# A nanobody against the PpiC domain of PrsA, one replacement at a time

The target was the PpiC domain of the foldase PrsA from Lactococcus lactis subsp. cremoris. Its binding site combined a hydrophobic patch with polar loops and several acidic side chains.

Target sequence: QPKVTVQHILTSDEDTAKQVISDLAAGKDFAMLAKTDSIDTATKDNGGKISFELNNKTLDATFKDAAYKLKNGDYTQTPVKVTDGYEVIKMIN

Starting nanobody (VHH) sequence: QLQLVESGGGLVQAGGSMRLSCAASRNIIDLQMGWHRQAPGKQRELVAKIYKGDTYYADSVKGRFTISRDNTKNTVYLQMNSLKVEDTAVYYCAAKYFEVSRPYWGQGTQVTVSS

Predicted structure:
Amino acid sequence: QPKVTVQHILTSDEDTAKQVISDLAAGKDFAMLAKTDSIDTATKDNGGKISFELNNKTLDATFKDAAYKLKNGDYTQTPVKVTDGYEVIKMIN
Amino acid sequence: QLQLVESGGGLVQAGGSMRLSCAASRNIIDLQMGWHRQAPGKQRELVAKIYKGDTYYADSVKGRFTISRDNTKNTVYLQMNSLKVEDTAVYYCAAKYFEVSRPYWGQGTQVTVSS
């Protein structure tokens, strides 16, 4: 089954997610920002990496819509509102 | 299907304490468990979450609330101390199979903090 790998940073508020996006645009390392700013304790210390099957039916719909529009290497240019806060997502493959 | 049932809510005076429980219909050891709340006229917000031994708390509740789990009872708890009127809300238990899955919700339990 095909797999999708992304890096993600979950923040509690929109302004923090906007700051993460600004820092990415300034060339800061995604993995460092995940460790510093993400509230997702499951992935923050692993560069924010998650992998799942392309056809996974249980994904948060808003997350899926934002992630699947990205080309490899691109990241979301605006915060993505999800249940636990705001996501910044980078497509890996 | 995973089912979540909250209990333990009610009326409490400001400064008081209350413990909420969330019973799950299946094993929760590998699930991300959390509590959210929704005050009247406001959006539902994350209060606390736990994944294995790692916890997160919203700034508004740090130092006052503690999330914990008992995997043998498939139950998650929210111990709420030093309650404020601002903590008045419906509290919802949430479970996710992994970080970016859609959550499963309980029906909610009302917490009312009176001055």

Residues are numbered sequentially along each chain, not by an antibody scheme. Every structure and binding outcome here was predicted from a model of the interface, not measured.

On the target, strands supplied His8, Ile50, Phe52 and Glu87, and a helix supplied Phe63. Loops contributed Ser12, Ile39 through Ala42, Lys57 through Asp60, Thr83 and Asp84. The 115-residue binder met this surface with its CDR2 and CDR3 loops and part of its framework. A script chose the replacements, and each mutant was built from and compared with the best design so far, called the incumbent.

## 1. Glu99Pro

Proline replaced the binder's Glu99 in CDR3, which had touched target Asp40, Ala42, Thr43 and Ile50, its negative charge close to that of Asp40. The mutant came out far ahead in the prediction and became the incumbent. Pro99 still lay against Asp40 and Ile50. Relief of charge repulsion was the likely benefit, and the proline ring may also have steadied the loop.

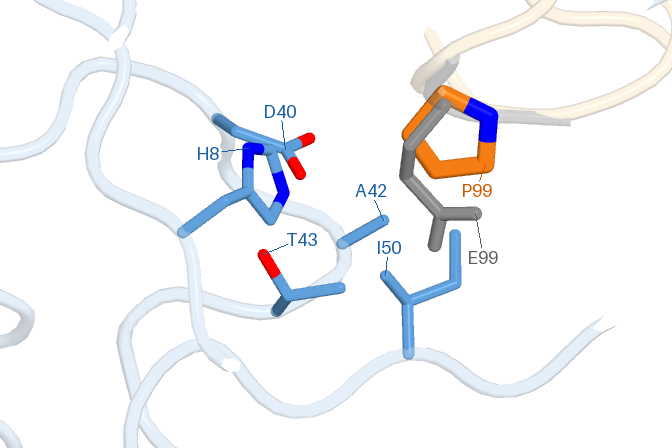
Glu99Pro near target Asp40 and Ile50, with the old side chain gray, the new one orange and target residues blue. Dashes in these pictures mark polar contacts in a single prediction; the text counts only contacts that most of the models share.

## 2. Arg102Pro

Arg102 in CDR3, here changed to proline, had hydrogen-bonded to the backbone of target Lys57 and rested against Thr58, sharing a backbone-to-backbone hydrogen bond with it. This replacement was expected to reduce affinity greatly and was dropped. Pro102 touched target Leu59 and Asp60, but the hydrogen bonds vanished and contacts shifted elsewhere, with binder Ser101 leaving Thr58. Proline has no amide hydrogen to donate, which probably broke the backbone pairing.

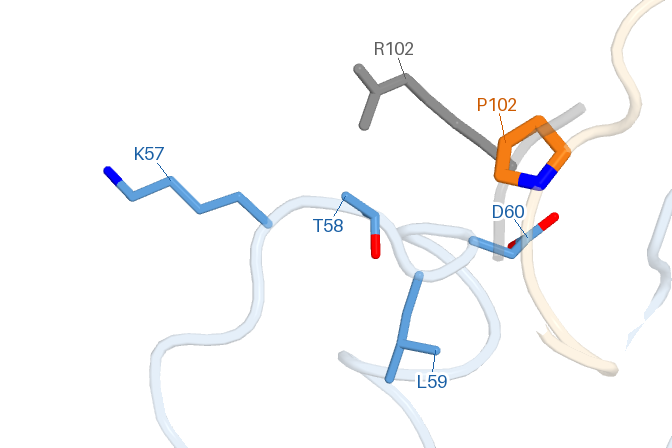
Arg102Pro beside target Lys57, Thr58, Leu59 and Asp60.

## 3. Arg102Leu

The same arginine, with its bonds to target Lys57 and Thr58, was changed to leucine. The mutant came out behind in the prediction, so arginine stayed. Leu102 kept the backbone pairing with Thr58 and touched Asp60, but lost the Lys57 bond. The surviving pairing may explain why leucine cost less than proline.

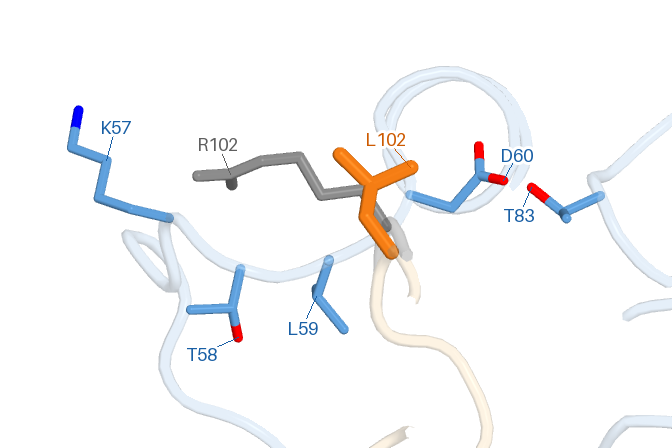
Arg102Leu with target Lys57, Thr58 and Asp60.

## 4. Lys49Leu

In CDR2, leucine replaced Lys49, which had formed a salt bridge with target Asp84 and a hydrogen bond to the Ile39 backbone. The change was expected to reduce affinity and was not kept. Leu49 only grazed those residues, and binder Leu46 lost contact with Asp84. Leucine apparently gave up the polar interactions without providing enough packing in exchange.

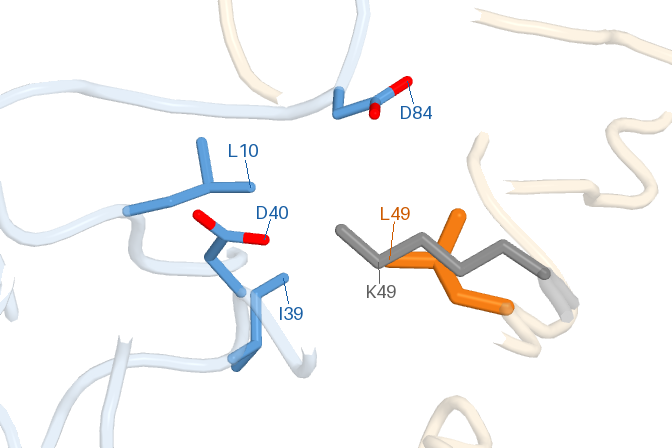
Lys49Leu near target Ile39, Asp40 and Asp84.

## 5. Phe98Ser

Serine took the place of CDR3 Phe98, which in the incumbent lay against target Ile50, Asn56 and Leu59. This mutant came out ahead in the prediction, and Ser98 was carried forward with Pro99. The serine made no lasting target contact itself, but binder Val100 now reached Leu59 and binder Ser101 hydrogen-bonded to Thr58. Removing the bulky ring plausibly let these neighbours settle more closely onto the target.

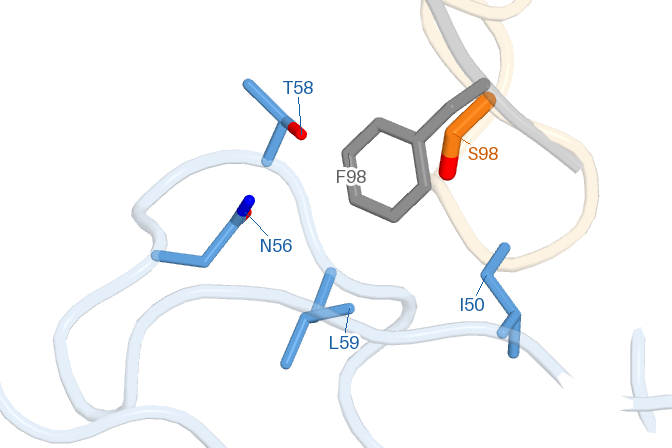
Phe98Ser alongside target Ile50, Asn56, Thr58 and Leu59.

## 6. Pro103Gln

Pro103, a CDR3 residue resting on target Thr83, became glutamine. The two designs came out about level in the prediction, and the incumbent stood. Gln103 kept that contact and hydrogen-bonded to Thr83 and Asp84, while binder Val100 lost target His8 and binder Ser101 lost Thr58. The local gains may have been cancelled by these losses, a reason to inspect the whole loop after any replacement.

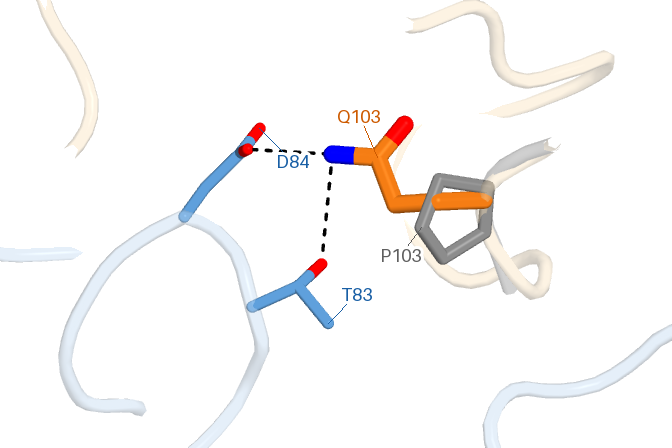
Pro103Gln next to target Thr83 and Asp84.

## 7. Val100Ala

Alanine replaced CDR3 Val100, which had nestled among target His8, Ile50, Phe52, Leu59 and Phe63 while its backbone hydrogen-bonded to that of Asp60. In the prediction the mutant came out far behind, and valine was retained. Ala100 preserved the backbone bond but otherwise reached only Phe63, and binder Pro99 lost Ile50. A lone methyl group was probably too small to fill this hydrophobic pocket.

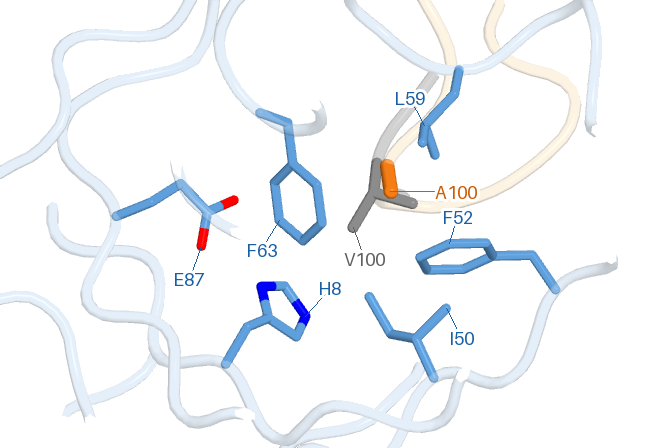
Val100Ala among target His8, Ile50, Phe52, Leu59 and Phe63.

## 8. Pro99Asp

The binder's Pro99, in contact with target Asp40 and Ile50, was changed to aspartate. The replacement was expected to reduce affinity sharply and was discarded. Asp99 hydrogen-bonded to target His8 but sat near the negative charges of Asp40, Asp84 and Glu87, and binder Val100 lost its His8 contact. Repulsion likely outweighed the new bond, consistent with glutamate's poor showing at this position.

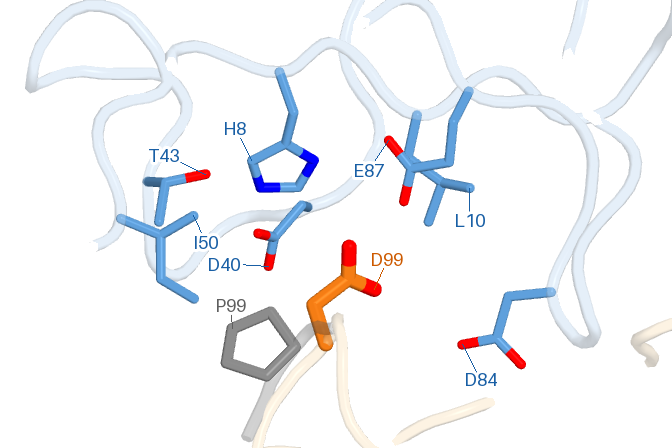
Pro99Asp with target His8, Asp40, Asp84 and Glu87.

## 9. Ser101Arg

Arginine replaced CDR3 Ser101, which had touched and hydrogen-bonded to target Thr58. This mutant came out far behind the incumbent in the prediction and was set aside. Arg101 kept both interactions, so the contacts did not explain the result. A long, charged side chain may have been harder to accommodate here.

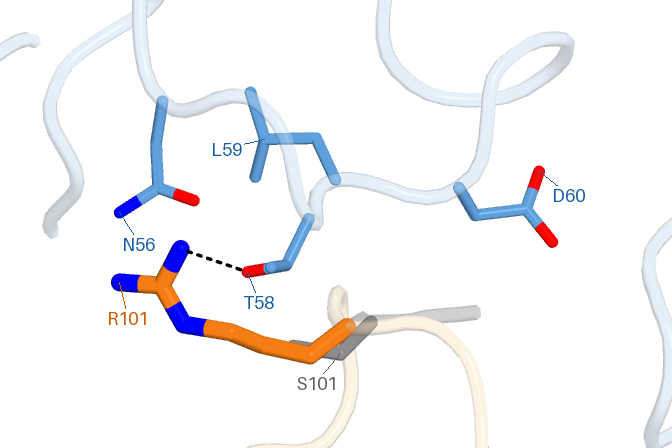
Ser101Arg beside target Asn56, Thr58 and Asp60.

## 10. Tyr56Leu

Tyr56 in CDR2, which leaned on target Ile39, became leucine. The change was expected to reduce affinity, and tyrosine stayed. Leu56 still touched Ile39, but binder Lys49 lost its hydrogen bond to that residue's backbone and binder Leu46 parted from target Asp84. The broad aromatic ring may have helped to seat this side of the nanobody.

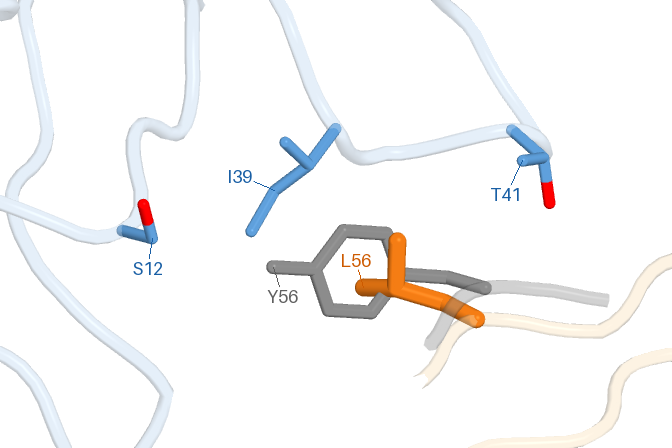
Tyr56Leu near target Ser12, Ile39 and Thr41.

## 11. Ser101Asn

Asparagine was substituted for the binder's Ser101, the hydrogen-bonding partner of target Thr58. Affinity was expected to stay about the same, and the incumbent kept its serine. Asn101 reproduced both the bond and the contact with Thr58, suggesting that another compact, neutral, polar side chain could do the same job.

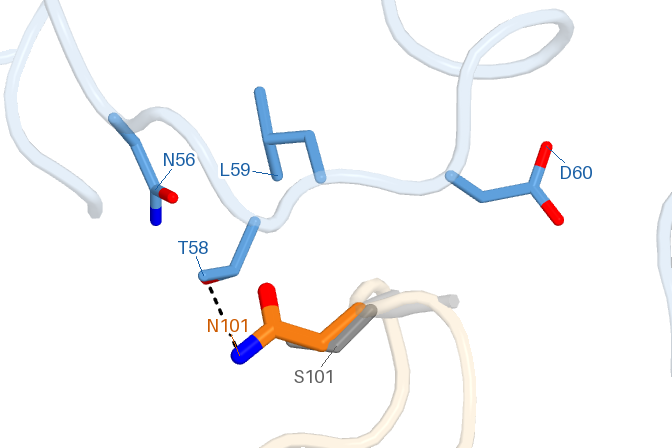
Ser101Asn with target Asn56, Thr58 and Leu59.

## 12. Lys49Phe

Phenylalanine replaced the binder's Lys49, which still bonded to target Asp84 and the Ile39 backbone. This replacement was expected to enhance affinity, and it joined Ser98 and Pro99 in the incumbent. Phe49 gave up the polar interactions and lay against target Thr41, while binder Tyr97 gained contact with Thr58. The ring probably supplied packing that leucine could not. Salt bridges can be worth less than they appear, because charged groups must shed water to form them.

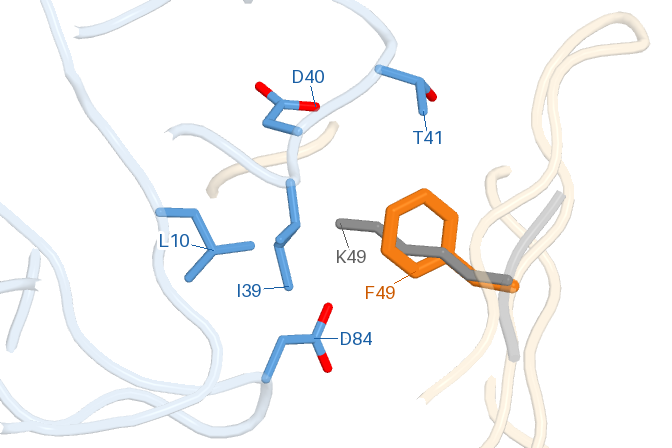
Lys49Phe alongside target Ile39, Thr41 and Asp84.

## 13. Lys96His

Lys96 in CDR3, salt-bridged to target Asp84, was changed to histidine. The mutant came out far behind in the prediction and was not adopted. His96 hydrogen-bonded to Asp84 instead, and target Thr58 lost its contact with binder Tyr97 and its bond to binder Ser101. Being shorter and mostly uncharged at neutral pH, histidine was likely a poor partner for the acid. This lysine thus appeared harder to spare than Lys49.

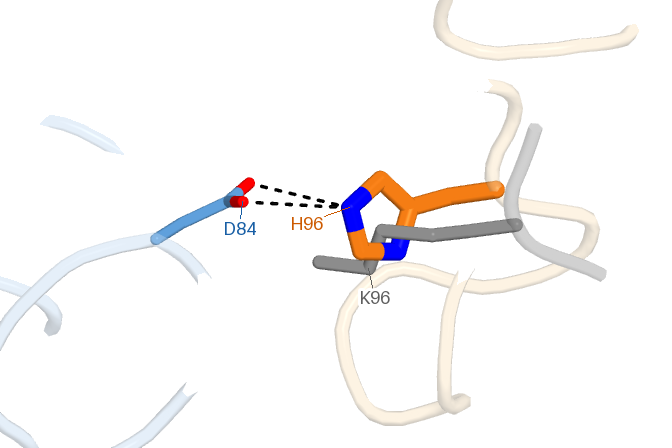
Lys96His next to target Asp84.

## 14. Arg102Tyr

Tyrosine took the place of the binder's Arg102, which hydrogen-bonded to the backbone at target Lys57 and Thr58. The prediction put the mutant roughly level with the incumbent, so arginine remained. Tyr102 kept the Thr58 pairing and touched Asp60, showing that the Lys57 bond was probably dispensable. Leucine had made the same contacts yet fallen behind, albeit in an earlier incumbent, so contacts alone did not explain the difference.

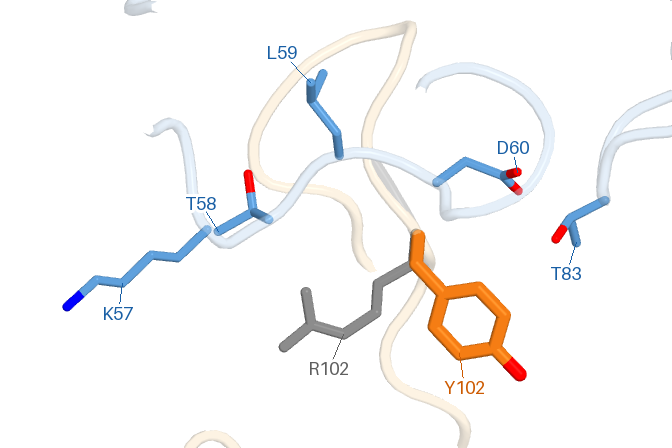
Arg102Tyr beside target Lys57, Thr58 and Asp60.

## 15. Val100Met

Methionine replaced the binder's Val100 in the pocket lined by target His8, Ile50, Phe52, Leu59 and Phe63. It was expected to reduce affinity substantially, leaving the incumbent in place. Met100 held the backbone bond to Asp60 but missed Phe52 and Leu59, and binder Tyr97, Pro99 and Ser101 also lost interactions. Together with the alanine result, this suggested that the pocket rewarded valine's compact, branched shape as well as its hydrophobicity.

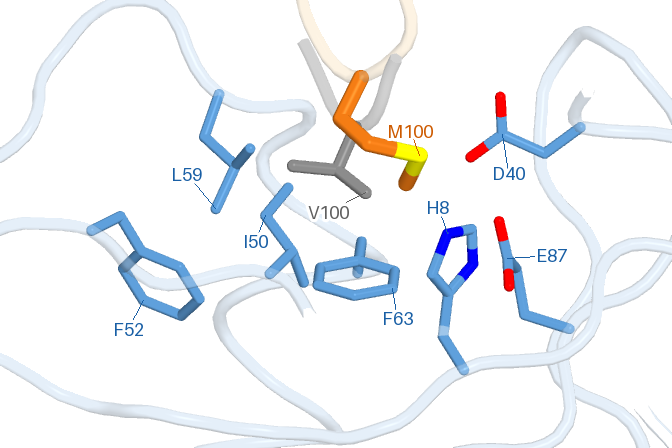
Val100Met among target His8, Ile50, Phe52, Leu59 and Phe63.

## 16. Tyr56Ile

The binder's Tyr56, still resting on target Ile39, became isoleucine. This mutant came out far behind in the prediction and was dropped. Ile56 made only glancing contact with Ile39 and Thr41, and binder Leu46 again lost target Asp84. Neither aliphatic replacement matched tyrosine, plausibly because both lacked its reach and flat face.

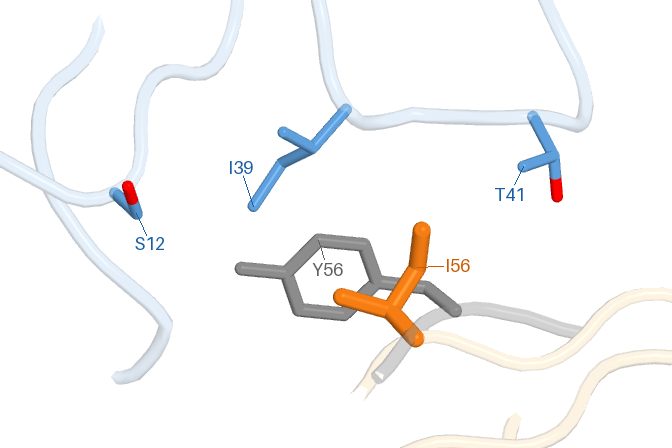
Tyr56Ile with target Ser12, Ile39 and Thr41.

## 17. Ser101Lys

Lysine replaced the binder's Ser101, which was hydrogen-bonded to target Thr58. The replacement was expected to reduce affinity and was not carried forward. Lys101 touched Thr58 without bonding to it, and binder Tyr97 lost its Thr58 contact while Arg102 gained one. Since arginine at position 101 had kept the bond and still fared badly, length or positive charge seemed the likelier shared problem.

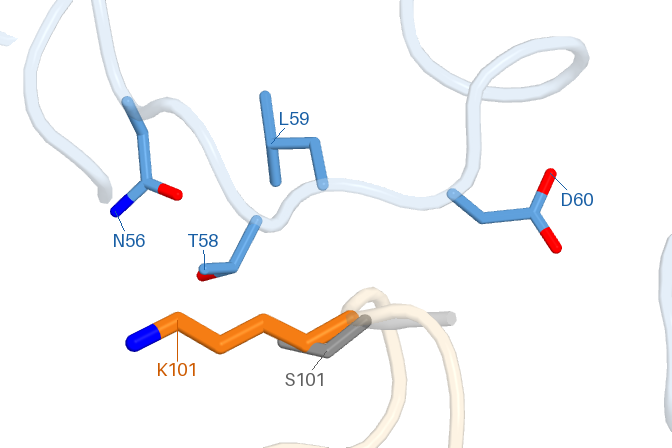
Ser101Lys near target Asn56, Thr58 and Asp60.

## 18. Ser101Pro

The same serine, lying against and bonded to target Thr58, was changed to proline. The mutant came out far behind in the prediction, and the incumbent held. Its modelled placement was too uncertain for contacts to be assigned. Proline might have distorted the backbone between binder Val100 and Arg102, but this remained conjecture.

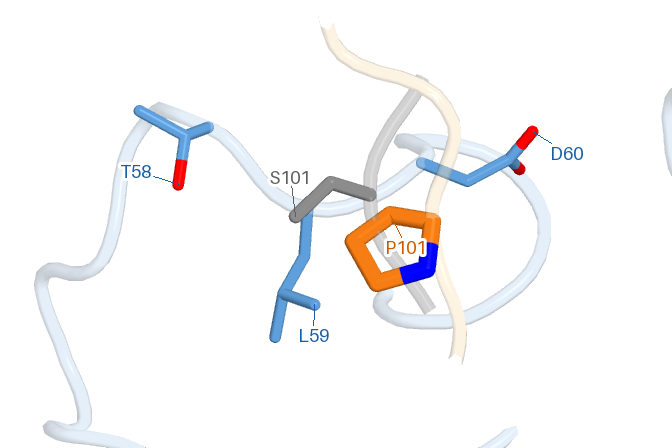
Ser101Pro beside target Thr58, Leu59 and Asp60.

## The best design and what the target wanted

The best design carried Lys49Phe, Phe98Ser and Glu99Pro. It came out far ahead of the starting nanobody in the prediction, and its interface was modelled with confidence.

Final sequence: QLQLVESGGGLVQAGGSMRLSCAASRNIIDLQMGWHRQAPGKQRELVAFIYKGDTYYADSVKGRFTISRDNTKNTVYLQMNSLKVEDTAVYYCAAKYSPVSRPYWGQGTQVTVSS

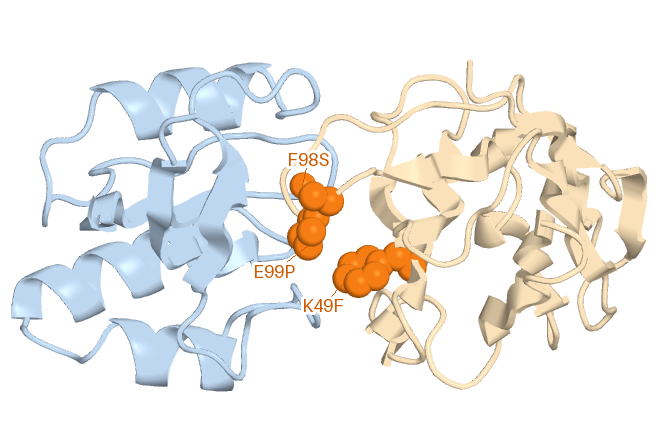
The final complex, with the target pale blue, the binder pale orange and the side chains that differ from the start as orange spheres.

The predictions favored an interface centred on the binder's CDR3. Val100 fitted the hydrophobic pocket, uncharged Pro99 suited the acidic surroundings, and Lys96 paired with target Asp84. Position 101 did best with a small, neutral hydrogen-bonding residue, serine or asparagine. Position 102 accepted arginine or tyrosine with the backbone paired to target Thr58, and serine was preferred to phenylalanine at 98.

In CDR2, the predictions favored aromatic rings, with Phe49 against target Thr41 and Tyr56 against Ile39. Framework residues His36, Leu46 and Trp105 met the target's Thr83 and Asp84 loop, but were never varied.

The choices to avoid, on these predictions, were acids at binder position 99, alanine or methionine at 100, histidine at 96, long basic side chains at 101, proline at 101 or 102, leucine at 49 or 102, and leucine or isoleucine at 56.